Biochemist: Which surface of the target does the binder cover?

Structural biologist: A patch formed by helix, strand and loop residues of a peptidoglycan binding-like domain-containing protein from Actinomycetes. It offers both hydrophobic and polar side chains, and the 79-residue minibinder meets it mainly with its second helix. The structures and binding outcomes are all computational estimates, and none has been measured.

Biochemist: The target sequence is: MIIEHMQKRIKRFMATLGVFAAAGAMSVTVAPAATASTATTTALPTCTKVFQYLPASSGDSWDCLLSQGISNNAVHALQVSLNNCNGQSLAEDGIYGPATRSAVMDVQRSAGIAVDGVYGPNTRKNMLWLTATGCNSRDW

The starting binder is: QKIDMKELQAELYELLEQNGFSHDEKGDYSFKFWVAFYQYNKTGKAPKELFNLDYLPKTVKEEMEKKHPEVYELFFKKQ

Co-folded model of the target and the binder:
């Protein structure tokens, strides 16, 4: 469950079937879909990059998470918009530390959503984003 | 002097592509350049924290110096 900030490509995307092509082994059907590892398929991936001004994960998806302990370019994009459009005063260093967590909590509290200090799609929809045309909402 | 951020960002994206940067790298660097230009147009100062350009190829820096000398002086020359 730990995210590899420095590697960033990492998520174990397990196909419930093909993955075990180990071959031979068996064939097939066997895959009793081991719920152990794939039970997280409803969990969102970590944001690792920037797409169209916003934190994104691979495949250019904005449905991704950031939390304390992550350092990457997606955190940087979050910090830029928190400062310029949401009244915060963070170092824009790409490091999701306690100050970034507190700033996300401030936004969550102001929006009346869960205040957990974790950036995700619900926070994305409830803050403003610095784009080429100024501060805009991304409520989709 | 105001920089046309949209056109310049597109040119930087193409230059990165010509120098073999990946899709994700092009997006991330284009965003960083855009932020620097935004801050410059707003405050008159280029931010140092957002630029670490020492890793860019010499050819990228030379093309920026040739095509956009004022951008080069503001953001790239500060080695």
């Amino acid at each position: 469950m730990i995210i590899e900030h420095m590697q960033k490509r990492i998520k174990r995307f397990m196909a419930t079937l093909g993955v075990f092509a180990a071959a031979g082994a068996m064939s097939v059907t066997v895959a009793p879909a081991a719920t152990a590892s794939t039970a997280t398929t409803t969990a969102l991936p970590t944001c690792t990059k920037v797409f169209q001004y916003l934190p994104a994960s691979s495949g250019d998806s904005w449905d991704c998470l950031l939390s304390q302990g992550i350092s990457n370019n997606a955190v940087h994009a979050l910090q830029v918009s928190l400062n310029n459009c949401n009244g915060q005063s963070l170092a824009e260093d790409g490091i999701y530390g306690p100050a970034t967590r507190s700033a996300v909590m401030d936004v969550q509290r102001s929006a009346g959503i869960a205040v957990d200090g974790v950036y995700g799609p619900n926070t994305r929809k409830n803050m403003l984003w610095l784009t080429a045309t100024g501060c805009n909402s991304r409520d989709w | 002097q105001k920089i046309d951020m949209k056109e310049l960002q597109a040119e930087l994206y193409e230059l990165l592509e010509q120098n073999g940067f990946s899709h994700d790298e092009k997006g991330d660097y284009s965003f960083k350049f855009w932020v620097a230009f935004y801050q410059y147009n707003k405050t008159g100062k280029a931010p140092k924290e957002l630029f670490n350009l020492d890793y860019l190829p010499k050819t990228v820096k030379e093309e920026m110096e040739k095509k956009h000398p004022e951008v080069y002086e503001l953001f790239f020359k500060k080695q």

Each variant is compared with the parent sequence, meaning the best design so far. What does Met5→Leu do in the binder's first helix?

Structural biologist: Predicted affinity falls sharply. Met5 has no consistent contact with the target, yet with leucine the binder can no longer be placed reliably. The contacts don't explain this, and the parent stays.

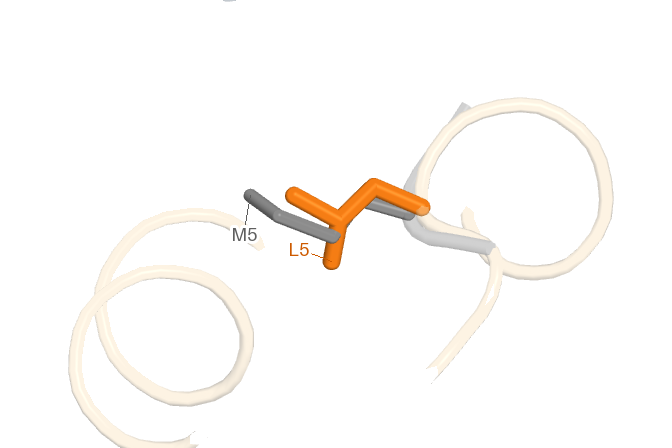
Met5→Leu overlaid on the parent pose, with the old side chain gray and the new one orange; target residues, blue in these close-ups, are too distant to appear. The close-ups each come from a single predicted structure, whose polar contacts are dashed; a bond that most other predictions lack is treated as absent in the text.

Biochemist: What about Asp24→Glu, in the second helix?

Structural biologist: It is expected to be a much weaker binder. Asp24 lies against the target's Lys49 and forms a salt bridge with it, despite the like charge of the target's Asp60 nearby. Glutamate keeps the charge but yields no dependable binding mode, suggesting that the extra methylene misplaces the carboxylate.

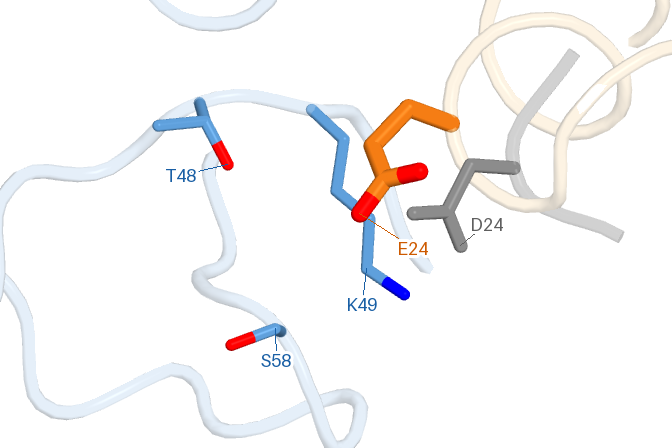
Asp24→Glu, with target residues Thr48, Lys49 and Ser58.

Biochemist: And Lys42→Trp, further along that helix?

Structural biologist: The calculation strongly disfavors it. Lys42 only grazes the target's Asn84, and with tryptophan the complex becomes uncertain. A bulky ring may fit this polar edge poorly, though so light a contact explains little.

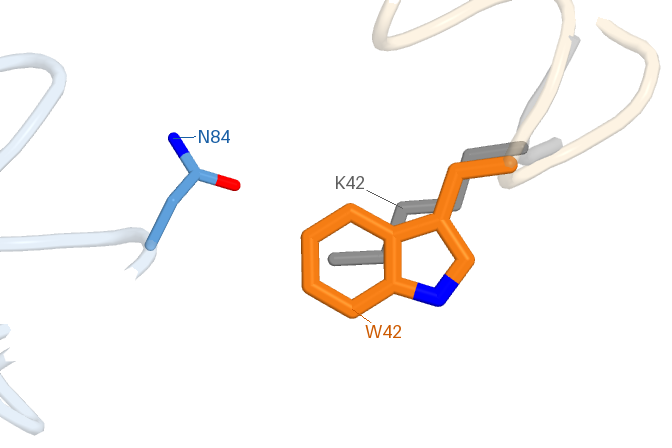
Lys42→Trp overlaid on the parent pose, with the target's Asn84.

Biochemist: How does Asp28→Gly fare?

Structural biologist: It is far inferior by the score. Asp28, also in the second helix, sits against the target's Lys49 and Asn73, and hydrogen-bonds to both Asn73 and the backbone of Val50. Glycine has no side chain to do this and tends to loosen helices. Either could be why no convincing complex emerges.

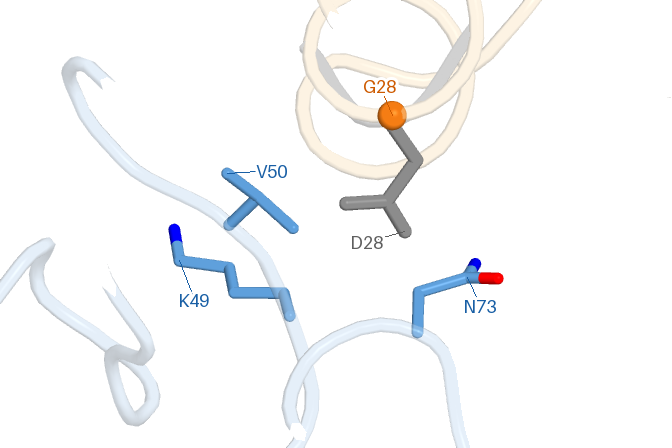
Asp28→Gly overlaid on the parent pose, with target residues Lys49, Val50 and Asn73.

Biochemist: What happens with Asp28→Ile?

Structural biologist: That is expected to hurt badly, and the binder's placement is again unreliable. Isoleucine supplies bulk, but its side chain cannot hydrogen-bond to the target's Val50 backbone or Asn73. Filling the space is apparently not enough.

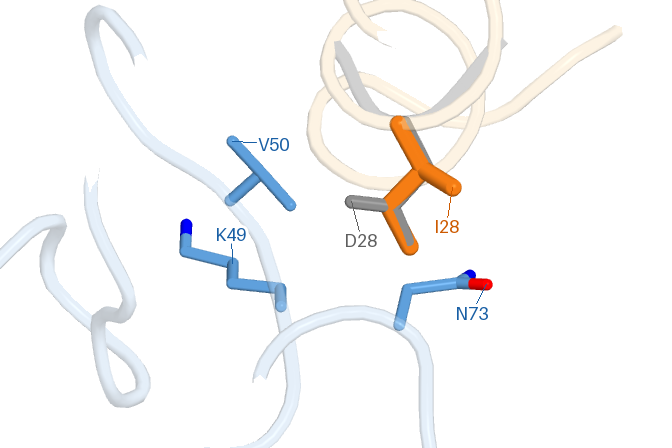
Asp28→Ile overlaid on the parent pose, with target residues Lys49, Val50 and Asn73.

Biochemist: What does Asp24→Gln give?

Structural biologist: A steep fall in predicted affinity, with no trustworthy pose. A neutral amide would ease any repulsion from the target's Asp60, but it gives up the salt bridge to Lys49. It also shares glutamate's extra length, so both charge and reach may be at fault.

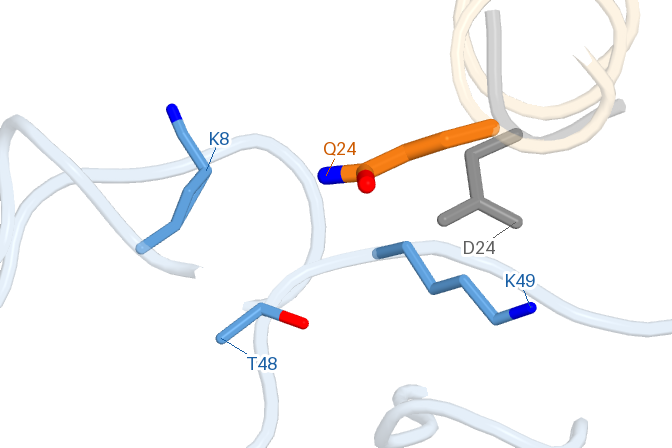
Asp24→Gln overlaid on the parent pose, with target residues Lys8, Thr48 and Lys49.

Biochemist: And Asp28→Glu?

Structural biologist: It is heavily disfavored by the calculation, which finds no settled arrangement. The carboxylate survives, but is presumably too far out to bond with the target's Val50 backbone and Asn73. Taken with glycine and isoleucine, this points to a need for a short hydrogen-bond acceptor. The starting design remains the parent.

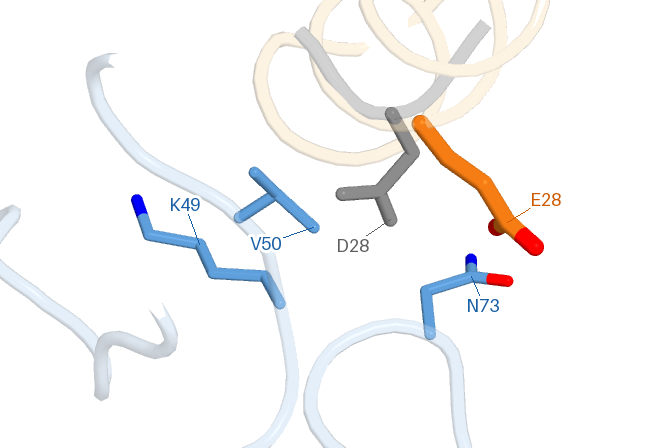
Asp28→Glu overlaid on the parent pose, with target residues Lys49, Val50 and Asn73.

Biochemist: What comes of Trp34→Phe, in the second helix?

Structural biologist: This variant is expected to be a stronger binder, and becomes the parent sequence. Phenylalanine rests against the same target residues as tryptophan did: Tyr53, Leu130, Thr131 and Ala132. The binder's Lys6 also gains a contact with Ala132. The smaller ring may fill this largely hydrophobic site while letting the first helix come closer.

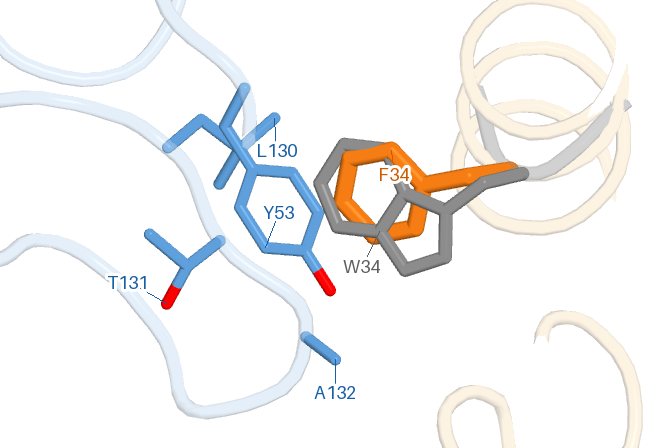
Trp34→Phe, with target residues Tyr53, Leu130, Thr131 and Ala132.

Biochemist: How about His23→Ser, earlier in that helix?

Structural biologist: Predicted affinity falls. His23 leans on the target's Asp60 and hydrogen-bonds to it, whereas serine, probably too short, makes no lasting contact. The binder shifts, its Lys6 leaves the target's Ala132, and its Asp28 no longer packs against Lys49. Histidine stays.

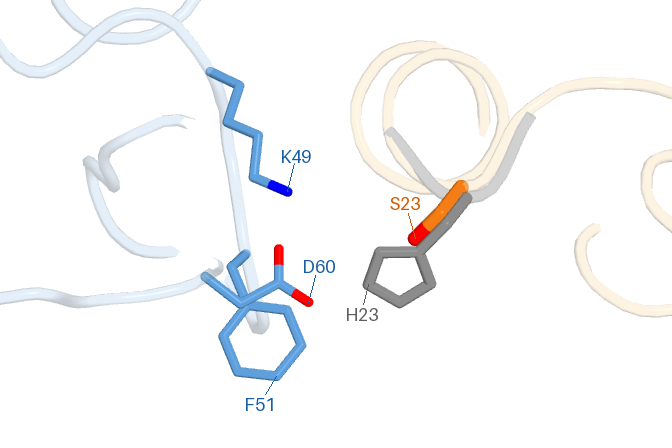
His23→Ser, with target residues Lys49, Phe51 and Asp60.

Biochemist: What is the effect of Phe37→Leu?

Structural biologist: It is superior by the score, so Leu37 joins Phe34 in the parent. Neither residue at this second-helix position touches the target consistently, so the contacts offer no explanation. Leucine might suit the helix or the binder's own packing better.

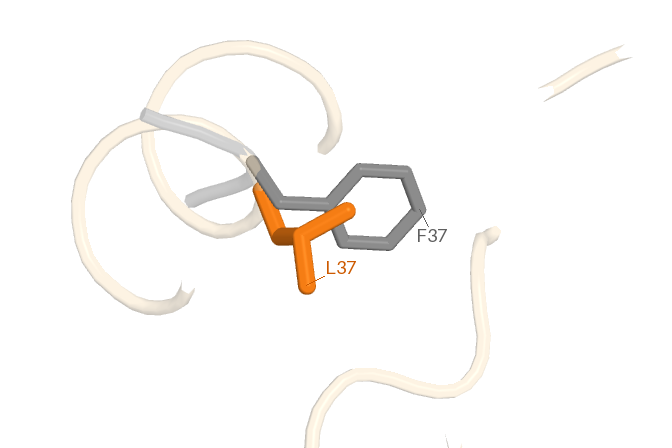
Phe37→Leu, with no target residue close enough to be drawn.

Biochemist: And Gly27→Asn, in the same helix?

Structural biologist: Predicted affinity is essentially unchanged, and the parent keeps glycine. Gly27 just brushes the target's Val50, while asparagine brushes both Val50 and the target's Phe51. There seems to be room for a small polar side chain, but little for it to do.

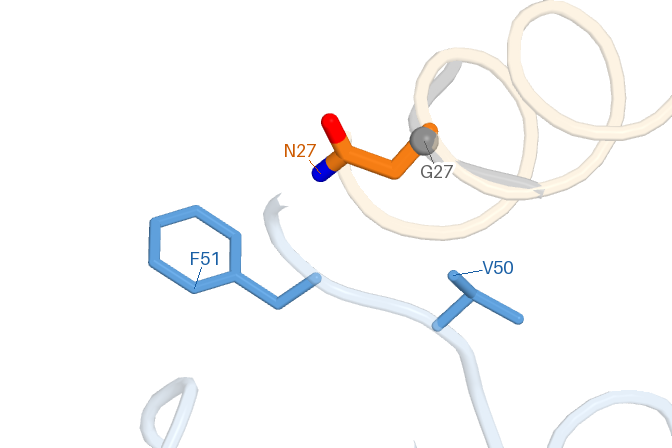
Gly27→Asn, with target residues Val50 and Phe51.

Biochemist: How does Phe34→Asp compare?

Structural biologist: It is expected to be a far weaker binder, with no well-defined position on the target. The ring that covers the target's Tyr53, Leu130, Thr131 and Ala132 gives way to a small charged group. That probably sacrifices hydrophobic packing and puts a carboxylate where it is costly to bury.

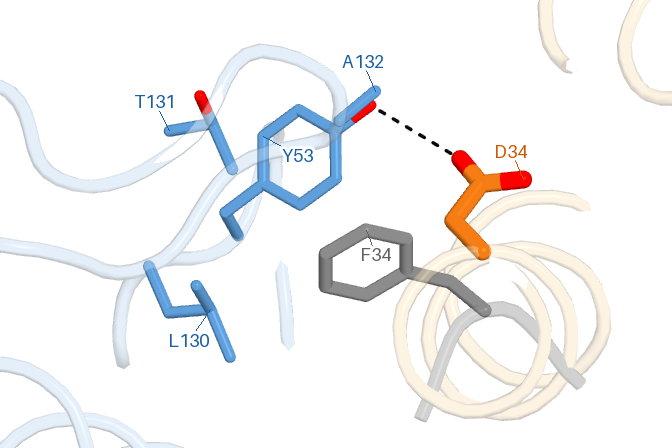
Phe34→Asp, with target residues Tyr53, Leu130, Thr131 and Ala132.

Biochemist: What about Asp24→Leu?

Structural biologist: The calculation disfavors it by a wide margin and cannot place the binder with confidence. Leucine branches like aspartate but cannot form the salt bridge with the target's Lys49. Alongside glutamate and glutamine, it suggests that this site needs both a negative charge and a short reach.

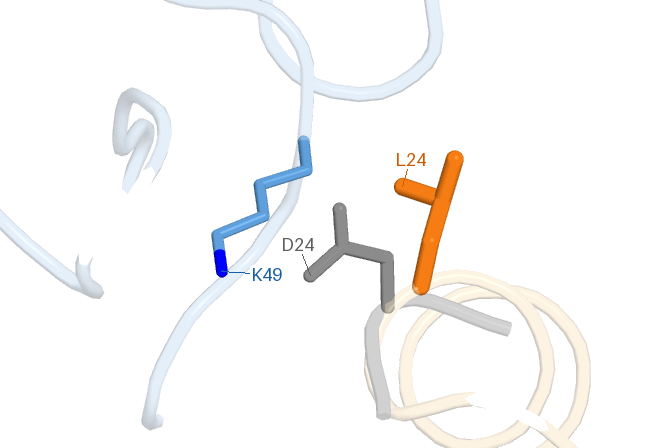
Asp24→Leu overlaid on the parent pose, with the target's Lys49.

Biochemist: And Gly27→Leu?

Structural biologist: Predicted affinity drops a long way. Where glycine skims the target's Val50, leucine packs against the target's Phe51, so an added hydrophobic contact is no guarantee of improvement. Since asparagine is tolerated, leucine may be too bulky or too nonpolar for this spot, although the contacts don't settle it.

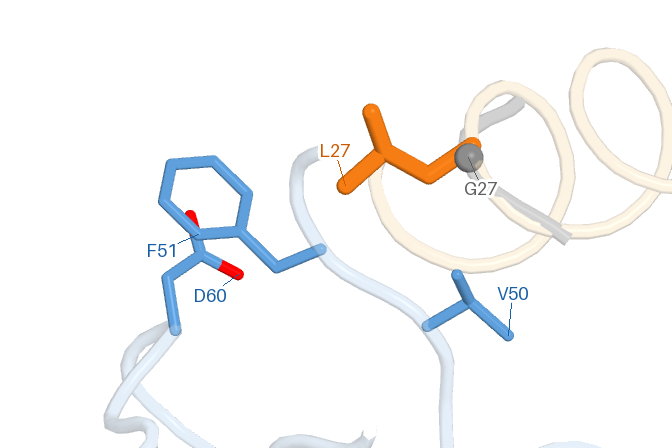
Gly27→Leu, with target residues Val50, Phe51 and Asp60.

Biochemist: What does Asn52→Glu do, in a loop of the binder?

Structural biologist: It is expected to help, and is carried forward with Phe34 and Leu37. The binder shifts on the target, but neither asparagine nor glutamate makes a persistent contact. Any benefit is presumably indirect, perhaps through the loop's shape or its added negative charge.

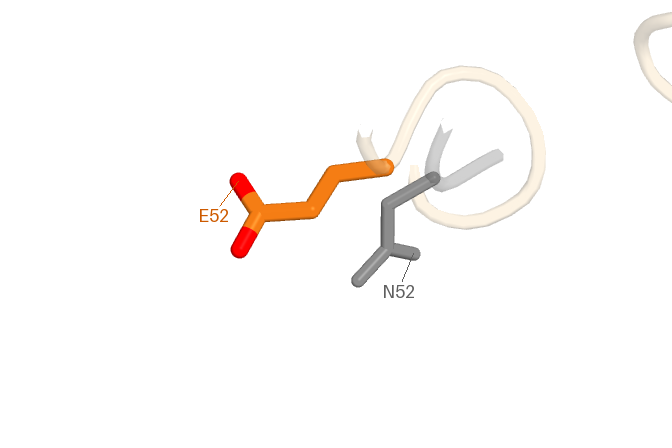
Asn52→Glu, with no target residue close enough to be drawn.

Biochemist: How does His23→Asn turn out?

Structural biologist: It is inferior by the score, so histidine remains. Asparagine keeps the hydrogen bond to the target's Asp60 but loses the packing against it, and the pose moves. Together with serine, this implies that the ring contributes something beyond a hydrogen bond.

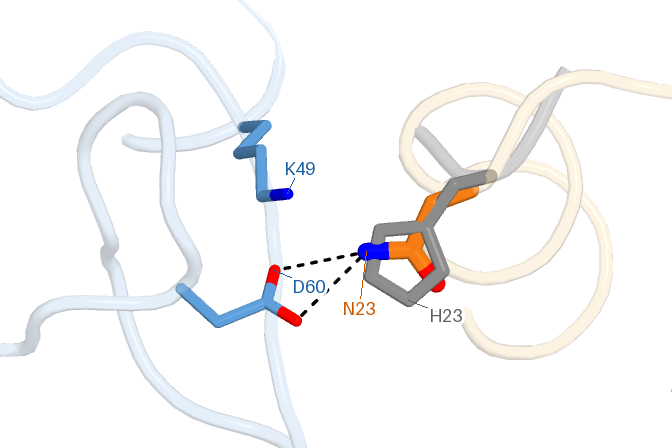
His23→Asn, with target residues Lys49 and Asp60.

Biochemist: And Lys32→Gly, in the second helix?

Structural biologist: The variant is expected to be a weaker binder. Lys32 hydrogen-bonds to the target's Asn73 in the starting design, but only grazes it in the current parent. Glycine loses even that, the binder moves, and its Lys6 comes off the target's Ala132. A more flexible helix may matter as much as the missing contact.

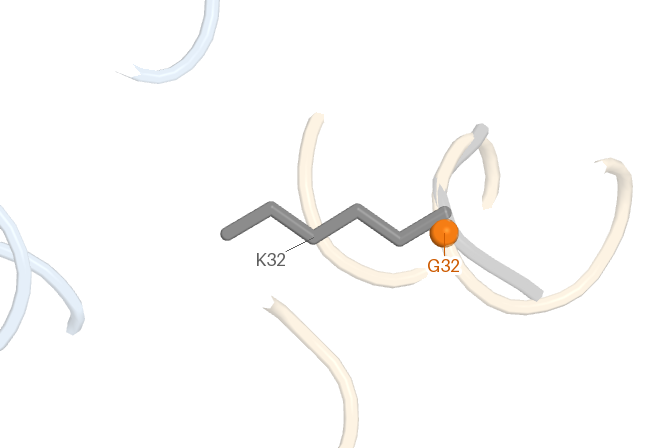
Lys32→Gly, with the old binder overlaid on the new pose and no target residue close enough to be drawn.

Biochemist: What about Phe51→Tyr, in the binder's loop?

Structural biologist: The calculation rates it about level with the parent, which keeps phenylalanine. Either ring lies against the target's His76, although the pose shifts. The added hydroxyl seems to be accommodated without offering an advantage.

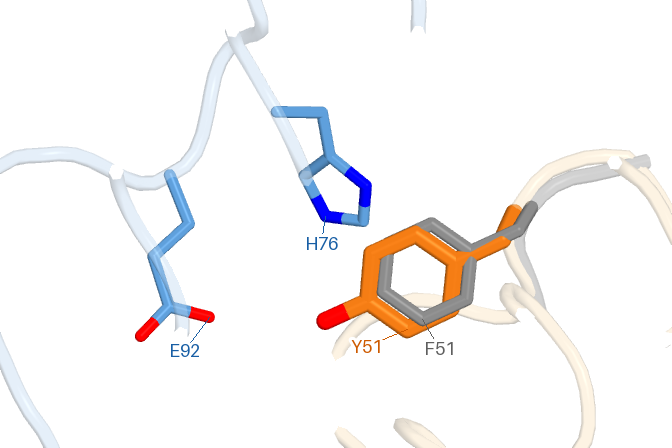
Binder Phe51→Tyr, with target residues His76 and Glu92.

Biochemist: What happens with Phe34→Val?

Structural biologist: Predicted affinity falls steeply. Valine still touches the target's Tyr53 and Ala132 but loses Leu130 and Thr131. As the binder shifts, its Met5 meets Ala132, while its Lys6, Gln9 and Asp28 lose their packing against Ala132, Tyr53 and Lys49, respectively. Valine is hydrophobic but probably too small to span a site that both aromatic residues cover.

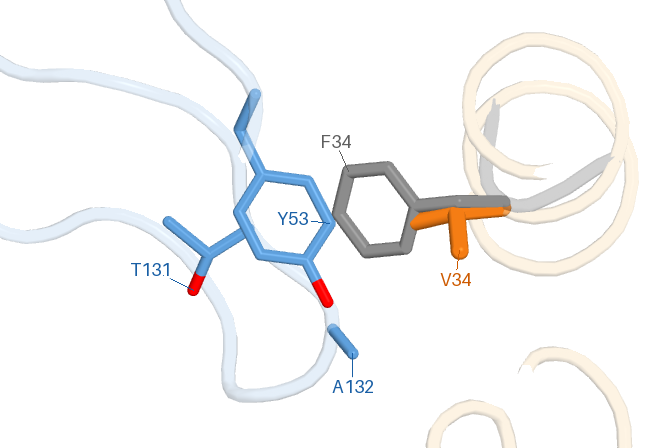
Phe34→Val, with the old binder overlaid on the new pose, and target residues Tyr53, Thr131 and Ala132.

Biochemist: Which design is best overall?

Structural biologist: The one carrying Trp34→Phe, Phe37→Leu and Asn52→Glu. It is expected to be a much stronger binder than the starting design, and its interface is predicted with confidence. Its sequence is: QKIDMKELQAELYELLEQNGFSHDEKGDYSFKFFVALYQYNKTGKAPKELFELDYLPKTVKEEMEKKHPEVYELFFKKQ

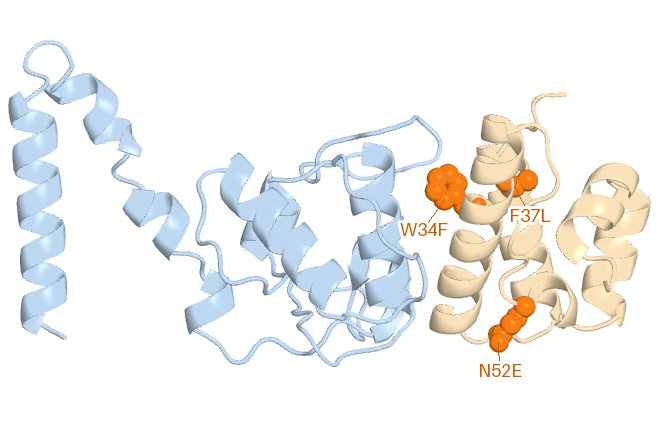
The final complex, with the target pale blue, the binder pale orange and the side chains that differ from the start as orange spheres.

Biochemist: So what does this target want from a binder?

Structural biologist: The predictions favor a helix with a precise polar end and an aromatic middle. At the polar end, they favor histidine at binder position 23 for the target's Asp60, aspartate at 24 for Lys49, and aspartate at 28 for Asn73 and the Val50 backbone. In the middle, phenylalanine is preferred at 34, against the target's Tyr53 and residues 130 to 132.

The binder's Phe31 sits among the target's Val50, Tyr53, His76, Ala77 and Val80, its Val35 meets Val80, and its Tyr38 meets Asn84 and Leu130, though no variant tests these three. Around the edge, the binder's Gln9 and Lys42 hydrogen-bond to the target's Tyr53 and Asn84, respectively, Lys6 touches Ala132, and an aromatic ring at 51 covers His76. Leu37 and Glu52 are favored without any steady target contact.

The predictions argue against replacing either aspartate, even with glutamate, shrinking His23, or putting a small or charged residue at 34. They also disfavor leucine at 5 or 27, glycine at 32 and tryptophan at 42.